# Swapping side chains on a nanobody against a DUF302 protein

A glutamate on a helix of the target, a DUF302 domain-containing protein from Chitinophaga, meets a run of serines in the starting nanobody's CDR2 loop. Nearby lie a hydrophobic loop and more acidic side chains. Every structure and binding effect described here is computed, and none has been measured.

Target: MKTDKINTVIDQPFEQVLTAARKAIVNNGFLLLHEINPQAILASHQIVIGPIRQLLFFHPAYMQQLLQADPNAVIEVPLKLVLREVDDHSTAVTYSDPVLQLQDYSGLETLGSELSQRVTALLKELL

Starting nanobody: QVQLQESGGGLVQPGGSLRLSCAASGFTFSRSTMYWVRQAPEKGLEWVSTISSSGEDKYYKDSVKGRFTVSRDNAKNTLYLQMNSLKPEDAAQYYCAKRPPGPFYMLISTGPSFYRGQGTQVTVSS

The two are predicted to dock like this:
């Protein structure tokens, strides 16, 4: 069963949304762990696309809670936010809802809800 | 309306250098990802380089890496391509380009849907 994907279009250019997303991740209780740049990867293989960035984030305190409840849930983390340029003045932001990602793991309903609330607050900072 | 005007082309010997310029108007240049593409006789459009709106990210076709440098001056609405160590295979009409709104585009599908100017001719004598 697939998780629900949430997609929002923000009326700001890609690089402004990217800068804001980096700040919003930290402001909402996460560490920004890694960025994947599909545009750069595809360019090295001679495939030209517009900007896309994948932001991977979590926090050791959330990892500790997850491991205490169900170590099998490690596959669901880190959380990921995907930014994609739509045009010069708008950016698509996509993520998976942590409530749905963690609902199949016993003992993680509260963590799933807390993470969903924090990601929702993060997205409001991008608006 | 989007307007792009290329300049700086010319005749150069192999190993020589040229600097192309592209004057942009009719859109917010500082917010736009920009592209250089080229077209040689008997060939379709070929992607050369991409530069992000801030200029922080730059991408190049393999055959020009290390020889070409893309840059931009957002205060002057101008895109540049510095071409060093030119080879006969670099001879082409060069265009600066802007992607239209919409979904993903593959390089080999960049035909008339990209906004571009009339181009500037680069000729490498050999």
């Amino acid at each position: 069963m697939k998780t629900d994907k949430i997609n929002t279009v923000i009326d700001q250019p890609f690089e402004q949304v990217l800068t804001a997303a980096r700040k919003a991740i930290v402001n909402n209780g996460f560490l920004l762990l890694h960025e994947i740049n599909p545009q750069a990867i595809l360019a090295s293989h001679q495939i030209v696309i517009g900007p896309i960035r994948q932001l991977l984030f979590f926090h050791p305190a959330y990892m500790q809670q997850l491991l205490q409840a169900d170590p099998n849930a490690v596959i669901e983390v880190p959380l990921k936010l995907v930014l994609r340029e739509v045009d010069d003045h708008s950016t698509a932001v996509t993520y998976s809802d942590p409530v749905l990602q963690l609902q199949d793991y016993s003992g993680l309903e509260t963590l799933g809800s807390e993470l969903s609330q924090r990601v929702t607050a993060l997205l409001k900072e991008l608006l | 309306q989007v307007q792009l005007q290329e300049s700086g082309g010319g005749l150069v010997q192999p190993g020589g250098s040229l600097r192309l310029s592209c004057a942009a108007s009719g859109f917010t240049f500082s917010r736009s990802t920009m592209y250089w593409v080229r077209q040689a006789p008997e060939k379709g459009l070929e992607w050369v380089s991409t530069i992000s709106s801030s200029g922080e990210d730059k991408y190049y076709k393999d055959s020009v890496k290390g020889r070409f440098t893309v840059s931009r001056d957002n205060a002057k609405n101008t895109l540049y391509l510095q071409m060093n160590s030119l080879k006969p295979e670099d001879a082409a009409q060069y265009y600066c380009a802007k992607r239209p709104p919409g979904p993903f585009y593959m390089l080999i599908s960049t035909g008339p849907s990209f906004y571009r100017g009339q181009g500037t001719q680069v000729t490498v004598s050999s």

Numbering runs sequentially along each chain, without an antibody scheme, making that glutamate Glu15. All swaps are in the nanobody, and each mutant is compared with the parent, the best design so far.

## S53H and F104Y

Ser53 in CDR2 hydrogen-bonds to target Glu15, while Phe104 in CDR3 has no steady partner. Swapping both gives a predicted loss. The mutant cannot be placed reliably on the target, so there are no new contacts to interpret, and neither swap is kept.

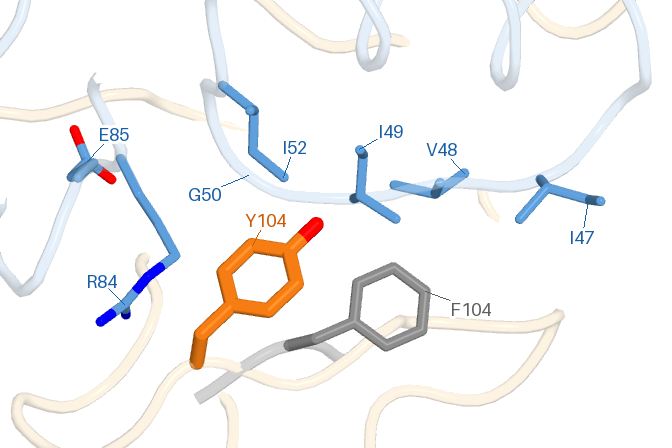
F104Y near target Ile49, Ile52 and Arg84, with the old side chain gray, the new one orange and target residues blue. Each close-up shows one of several predicted models, with close polar atoms joined by dashes; the description keeps to bonds found in a majority of the models.

## F27K and S53R

Phe27 in CDR1 grazes target Asp88, and Ser53 bonds to target Glu15. The predicted effect of making both positive is negative, and the binding geometry becomes uncertain. Opposite charges may not be enough if a long side chain cannot fit.

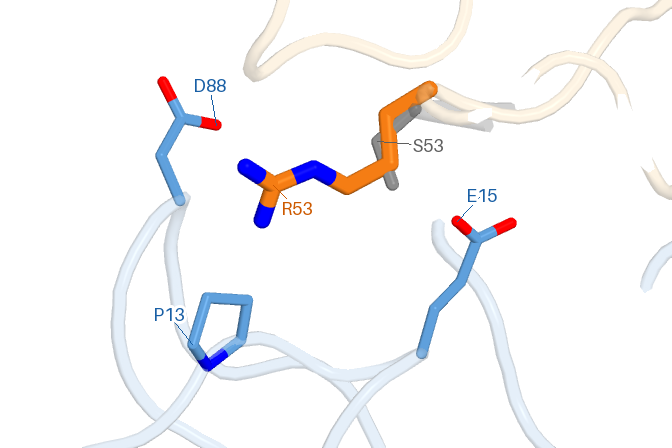
S53R beside target Pro13, Glu15 and Asp88.

## S52L and S53R

Both of these CDR2 serines hydrogen-bond to target Glu15. The mutant is expected to be a much weaker binder, and no dependable model of its complex emerges. Plausibly, the bulky replacements crowd the glutamate while taking away its hydroxyl partners.

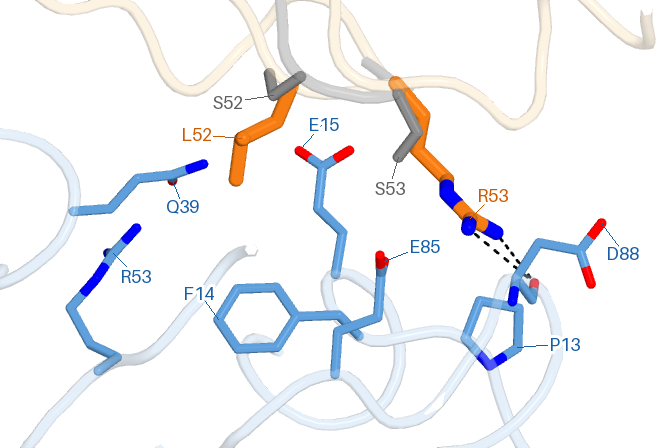
S52L and S53R among target Glu15, Gln39 and Arg53.

## S32R

Ser32 in CDR1 hydrogen-bonds to target Asp88. Arginine here brings a predicted loss. It forms salt bridges with target Glu85 and Asp88, but the nanobody's Lys98 loses its own bridge to Asp88. The newcomer may be competing for acids that already have partners.

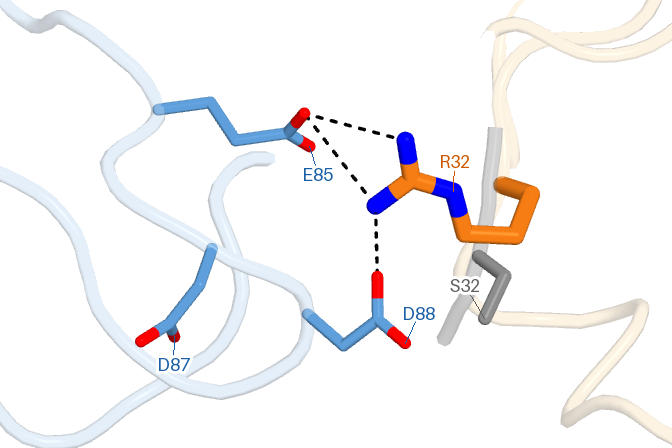
S32R with target Glu85, Asp87 and Asp88.

## R99Y

Arg99 in CDR3 forms a salt bridge with target Glu85. With tyrosine, predicted binding is essentially unchanged, and the parent stays. Tyr99 finds no lasting contact, which suggests the bridge contributes little overall, as is common for charge pairs exposed to water.

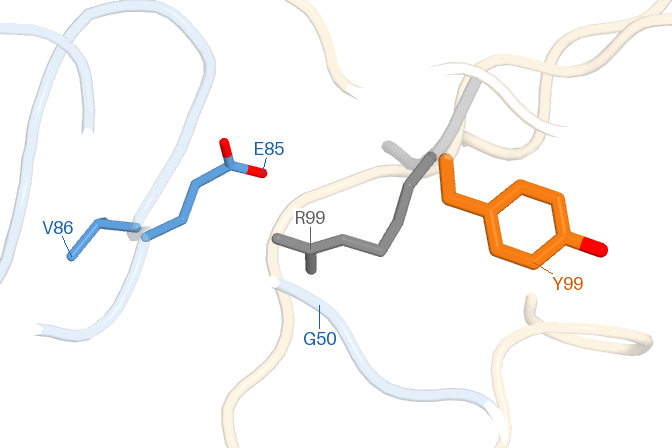
R99Y near target Gly50, Glu85 and Val86.

## R31Y

Arg31 in CDR1 rests against target Pro13. This swap yields a predicted gain, and the mutant becomes the parent. Tyr31 keeps that contact and also lies against target Asp88 and His89, although nanobody Ser52 loses its hydrogen bond to Glu15. A flat, rigid ring probably covers this patch better than a flexible arginine does.

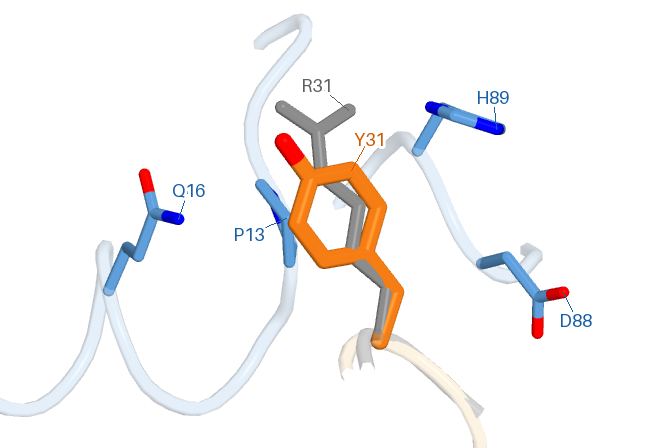
R31Y beside target Pro13, Gln16, Asp88 and His89.

## Y31R and S109G

Tyr31 spans target Pro13, Asp88 and His89, whereas Ser109 in CDR3 makes no stable contact. Together, the swaps have a negative predicted effect. Arg31 reaches Pro13 and Asp88 but not His89, and nanobody Ser52 regains its bond to Glu15. Losing the ring is a likely cause, though the glycine could contribute.

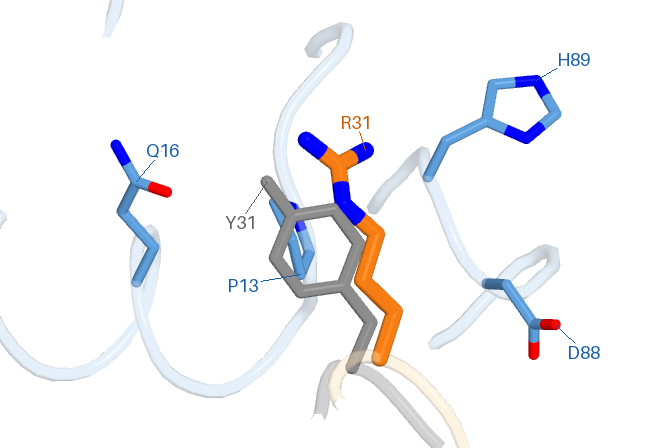
Y31R with target Pro13, Asp88 and His89.

## S52H and F104Y

In this parent, Ser52 only brushes target Glu15, and Phe104 sits against target Ile49 and Ile52. The result is a predicted loss. His52 hydrogen-bonds to target Glu15 and Gln39 and touches Pro51, but neighbouring Ser53 loses a bond to Glu15. Tyr104 keeps Ile52 and trades Ile49 for target Arg84. Either the disturbed serine network or the lost hydrophobic contact could be responsible.

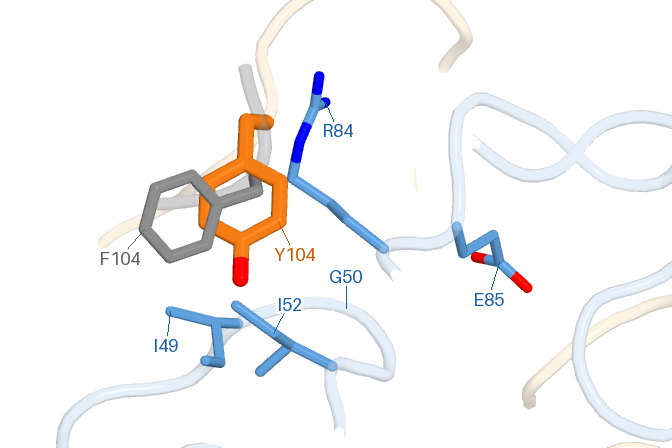
F104Y among target Ile49, Gly50, Ile52 and Arg84.

## M106L

Met106 in CDR3 lightly touches target Val48 and Ile49. The predicted effect is neutral, so methionine stays. Leu106 settles against Ile49, and nanobody Phe104 picks up target Gly50. Either hydrophobic side chain seems adequate here.

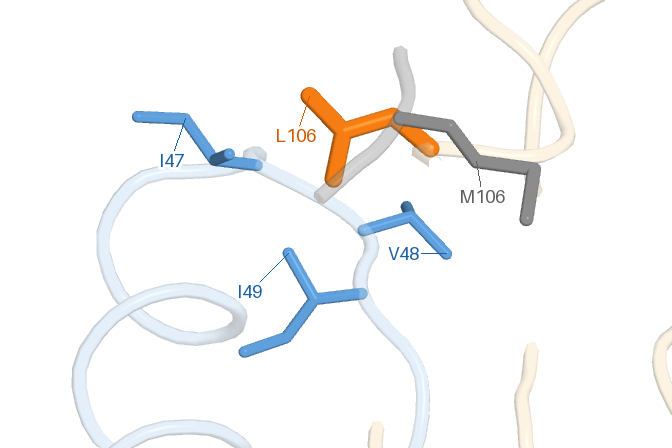
M106L alongside target Ile47, Val48 and Ile49.

## Y31S and Y59N

Tyr31 covers target Pro13, Asp88 and His89. Tyr59 in CDR2 hydrogen-bonds to target Asn37 and lies along the helix bearing Gln39, Ala40 and Ala43. This mutant is expected to be a weaker binder.

Ser31 scarcely reaches the target, and Asn59 retains only Ala40. Nearby contacts shift, with nanobody Tyr35 gaining hydrogen bonds and Asp62 losing one to target Gln46. The small replacements probably give up too much packing, though their shares cannot be separated.

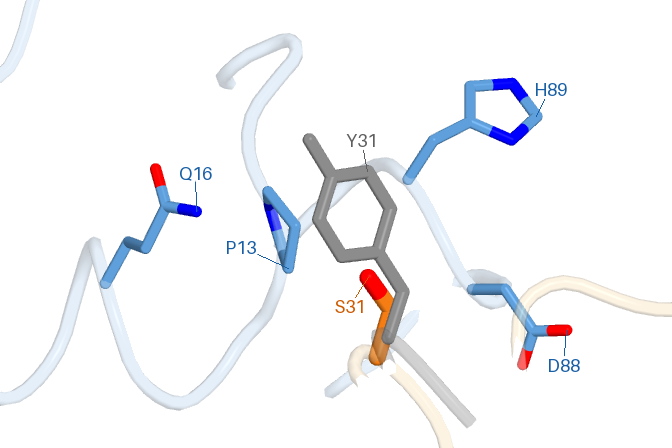
Y31S near target Pro13, Asp88 and His89.

## T28R and S53K

Thr28 in CDR1 skims target Asp88 and His89, while Ser53 holds target Glu15 through both backbone and side chain. A large predicted loss follows, with no trustworthy placement on the target. Histidine, arginine and lysine at position 53 have all accompanied such uncertainty. That suggests a need for a small residue, although each came with a second swap.

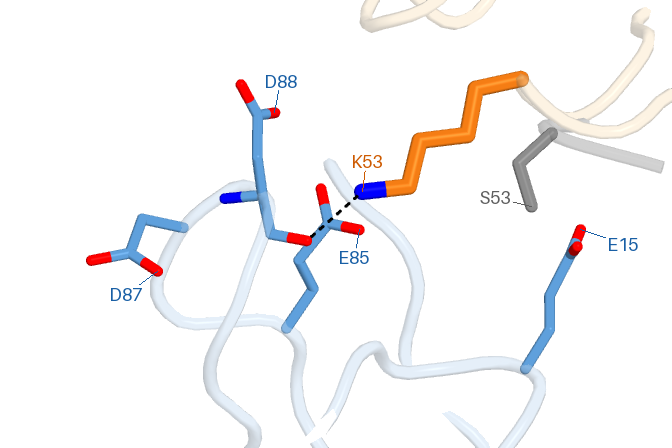
S53K with target Glu15, Glu85 and Asp88.

## F27Y and F104M

Phe27 is in marginal contact with target Asp88, and Phe104 leans on target Ile49 and Ile52. Predicted binding holds about level, and the parent is retained. Tyr27 remains peripheral, while Met104 shifts to target Gly50 and Arg84. Position 104 may therefore tolerate a nonpolar side chain without a ring.

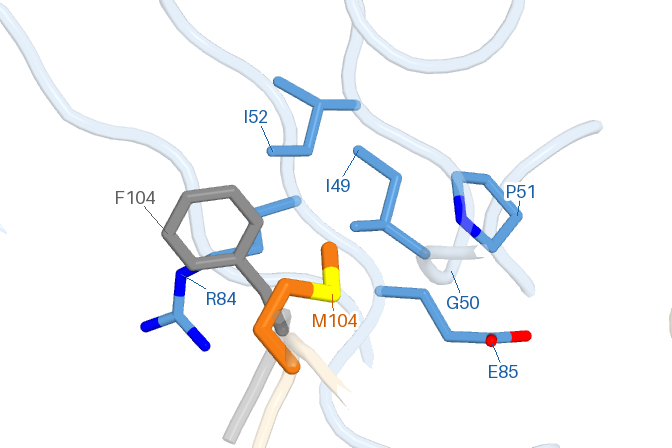
F104M beside target Ile49, Gly50, Ile52 and Arg84.

## Y35E and P101I

Tyr35 in CDR1 presses on target Val48, and Pro101 in CDR3 just reaches target Asp87. For this pair, the predicted effect is negative. Ile101 packs against Asp87, but Glu35 hardly meets Val48. Nanobody Arg99 also exchanges its Glu85 salt bridge for a hydrogen bond to the backbone of target Ile49. Placing a charge beside hydrophobic Val48 is one plausible cost.

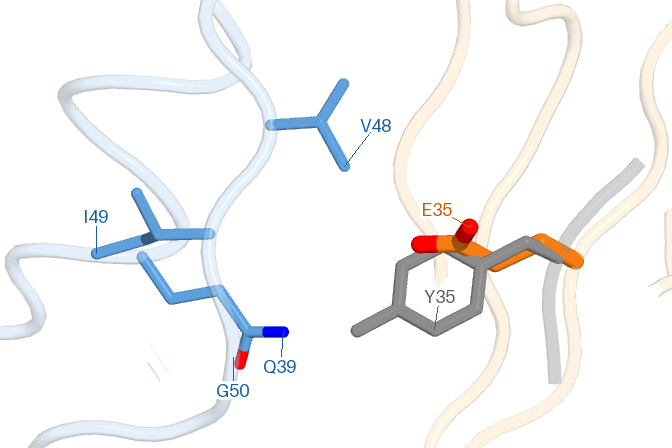
Y35E near target Gln39, Val48 and Ile49.

## G102H and Y105I

Within CDR3, Gly102 grazes target Val86 and Tyr105 rests on target Ile49. The mutant is expected to be a stronger binder, and both swaps join Tyr31 in the parent.

His102 has no steady partner, while Ile105 contacts target Ile47 as well as Ile49. Nanobody Tyr35 gains a hydrogen bond to the Ile49 backbone, and Phe104 meets target Gly50. At target Gln46, framework Trp47 gains packing as Asp62 loses a hydrogen bond. A branched aliphatic side chain may nest better against this hydrophobic loop, but the credit belongs to the pair.

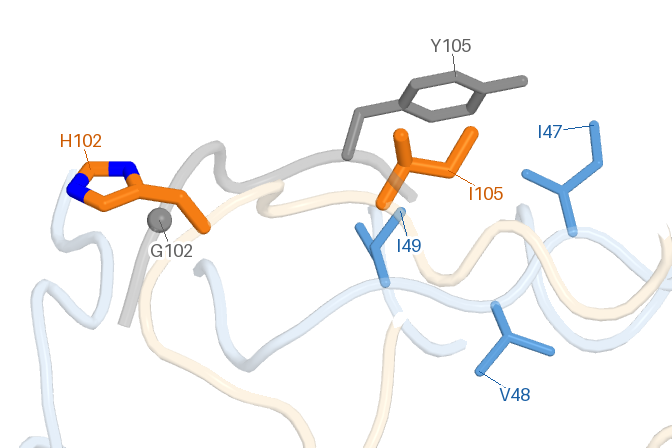
G102H and Y105I with target Ile47, Val48 and Ile49.

## P100Y and L107K

Neither Pro100 nor Leu107, both in CDR3, touches the target consistently in this parent. Swapping them produces a predicted gain, and both are carried forward. The new residues make no steady contact either, while nanobody Phe104 loses target Pro51 and Ile105 loses target Ile47. The contacts do not explain this result, though a change in the loop's preferred shape is possible.

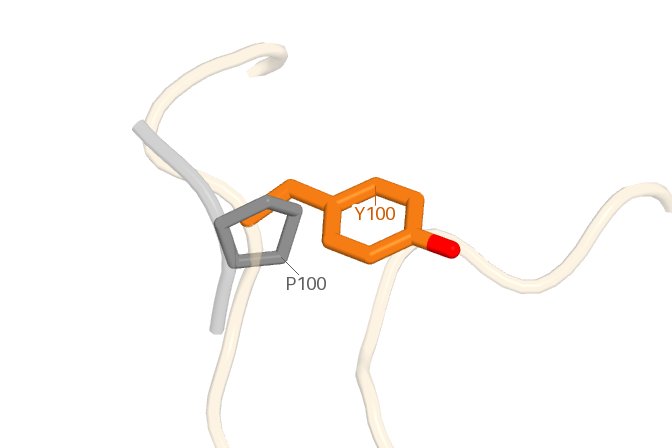
P100Y, with no target residue close enough to be drawn.

## Y31R

With CDR3 altered, Tyr31 still lies across target Pro13, Asp88 and His89. Restoring arginine alone gives a predicted loss. Arg31 misses His89, although nanobody Ser32 gains a hydrogen bond to Asp88 and Phe104 regains target Pro51. With no second swap involved, this supports the inference that the ring suits the patch better.

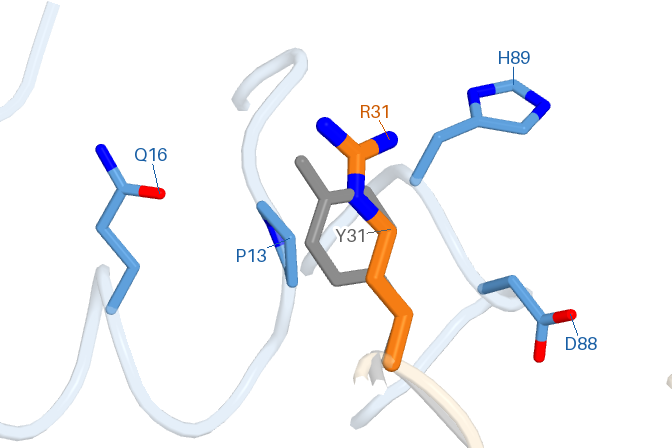
Y31R among target Pro13, Gln16, Asp88 and His89.

## T28S and I105M

Thr28 sits at the fringe of target Asp88 and His89, and Ile105 contacts target Ile49. The mutant is expected to bind more weakly, so the parent stands. Ser28 hydrogen-bonds to His89, and Met105 reaches target Ile47 as well as Ile49. Nanobody Ser32 and Phe104 also gain contacts. These additions leave the outcome unexplained, a reminder that a busier interface need not be a better one.

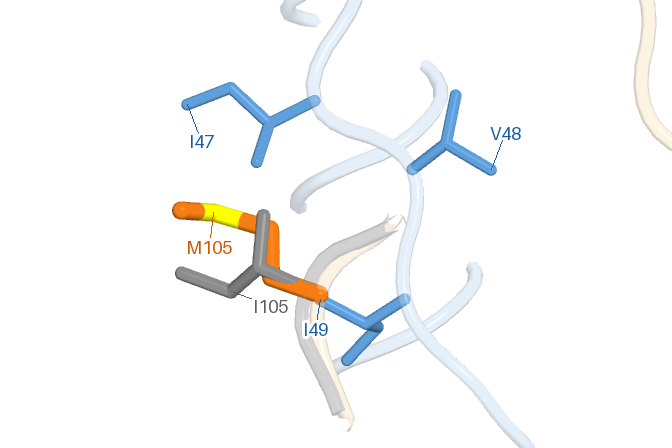
I105M alongside target Ile47, Val48 and Ile49.

## The design with R31Y, P100Y, G102H, Y105I and L107K

The best design carries these five swaps. It is expected to be a much stronger binder than the starting nanobody, and its interface is modelled with confidence.

Final nanobody: QVQLQESGGGLVQPGGSLRLSCAASGFTFSYSTMYWVRQAPEKGLEWVSTISSSGEDKYYKDSVKGRFTVSRDNAKNTLYLQMNSLKPEDAAQYYCAKRYPHPFIMKISTGPSFYRGQGTQVTVSS

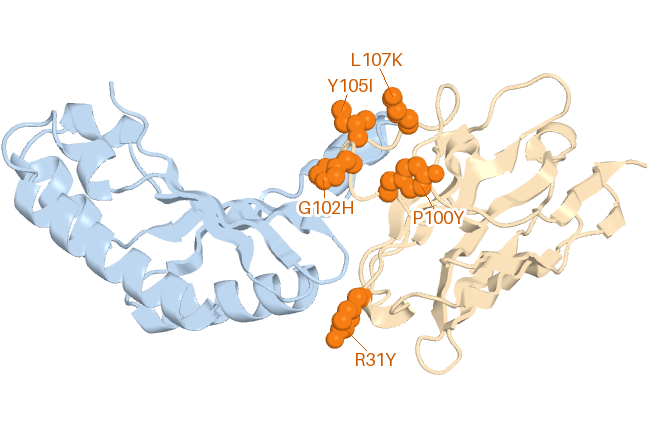
The final complex, with the target pale blue, the nanobody pale orange and side chains that differ from the start as orange spheres.

## What this target wants from a binder

The predictions favor tyrosine at nanobody position 31, against target Pro13, Asp88 and His89. This is the best isolated preference. Around target Glu15 they favor small hydrogen-bond donors, supplied by Ser53 and Ser54. Nanobody Tyr59 provides a broad ring for the helix around target Ala40 and a hydrogen bond to Asn37.

The target stretch from Ile47 to Ile52 appears to suit nonpolar packing and backbone hydrogen bonds, which the nanobody supplies through Tyr35, Trp47, Phe104, Ile105 and Met106. His102, Tyr100 and Lys107 arrive in favorable pairs without steady contacts, so CDR3 positions away from the interface also deserve attention. Nanobody Asp57, Lys98 and Arg99 pair with target Arg53, Asp88 and Glu85 respectively, though the last bridge seems dispensable.

The predictions disfavor arginine at 31 or 32, despite the nearby acids. Less certainly, because the swaps come in pairs, they argue against bulky residues at 52 and 53, a negative charge at 35 and a small side chain at 59. Overall, they favor side chains that fit the local shape and leave the serines beside Glu15 in place.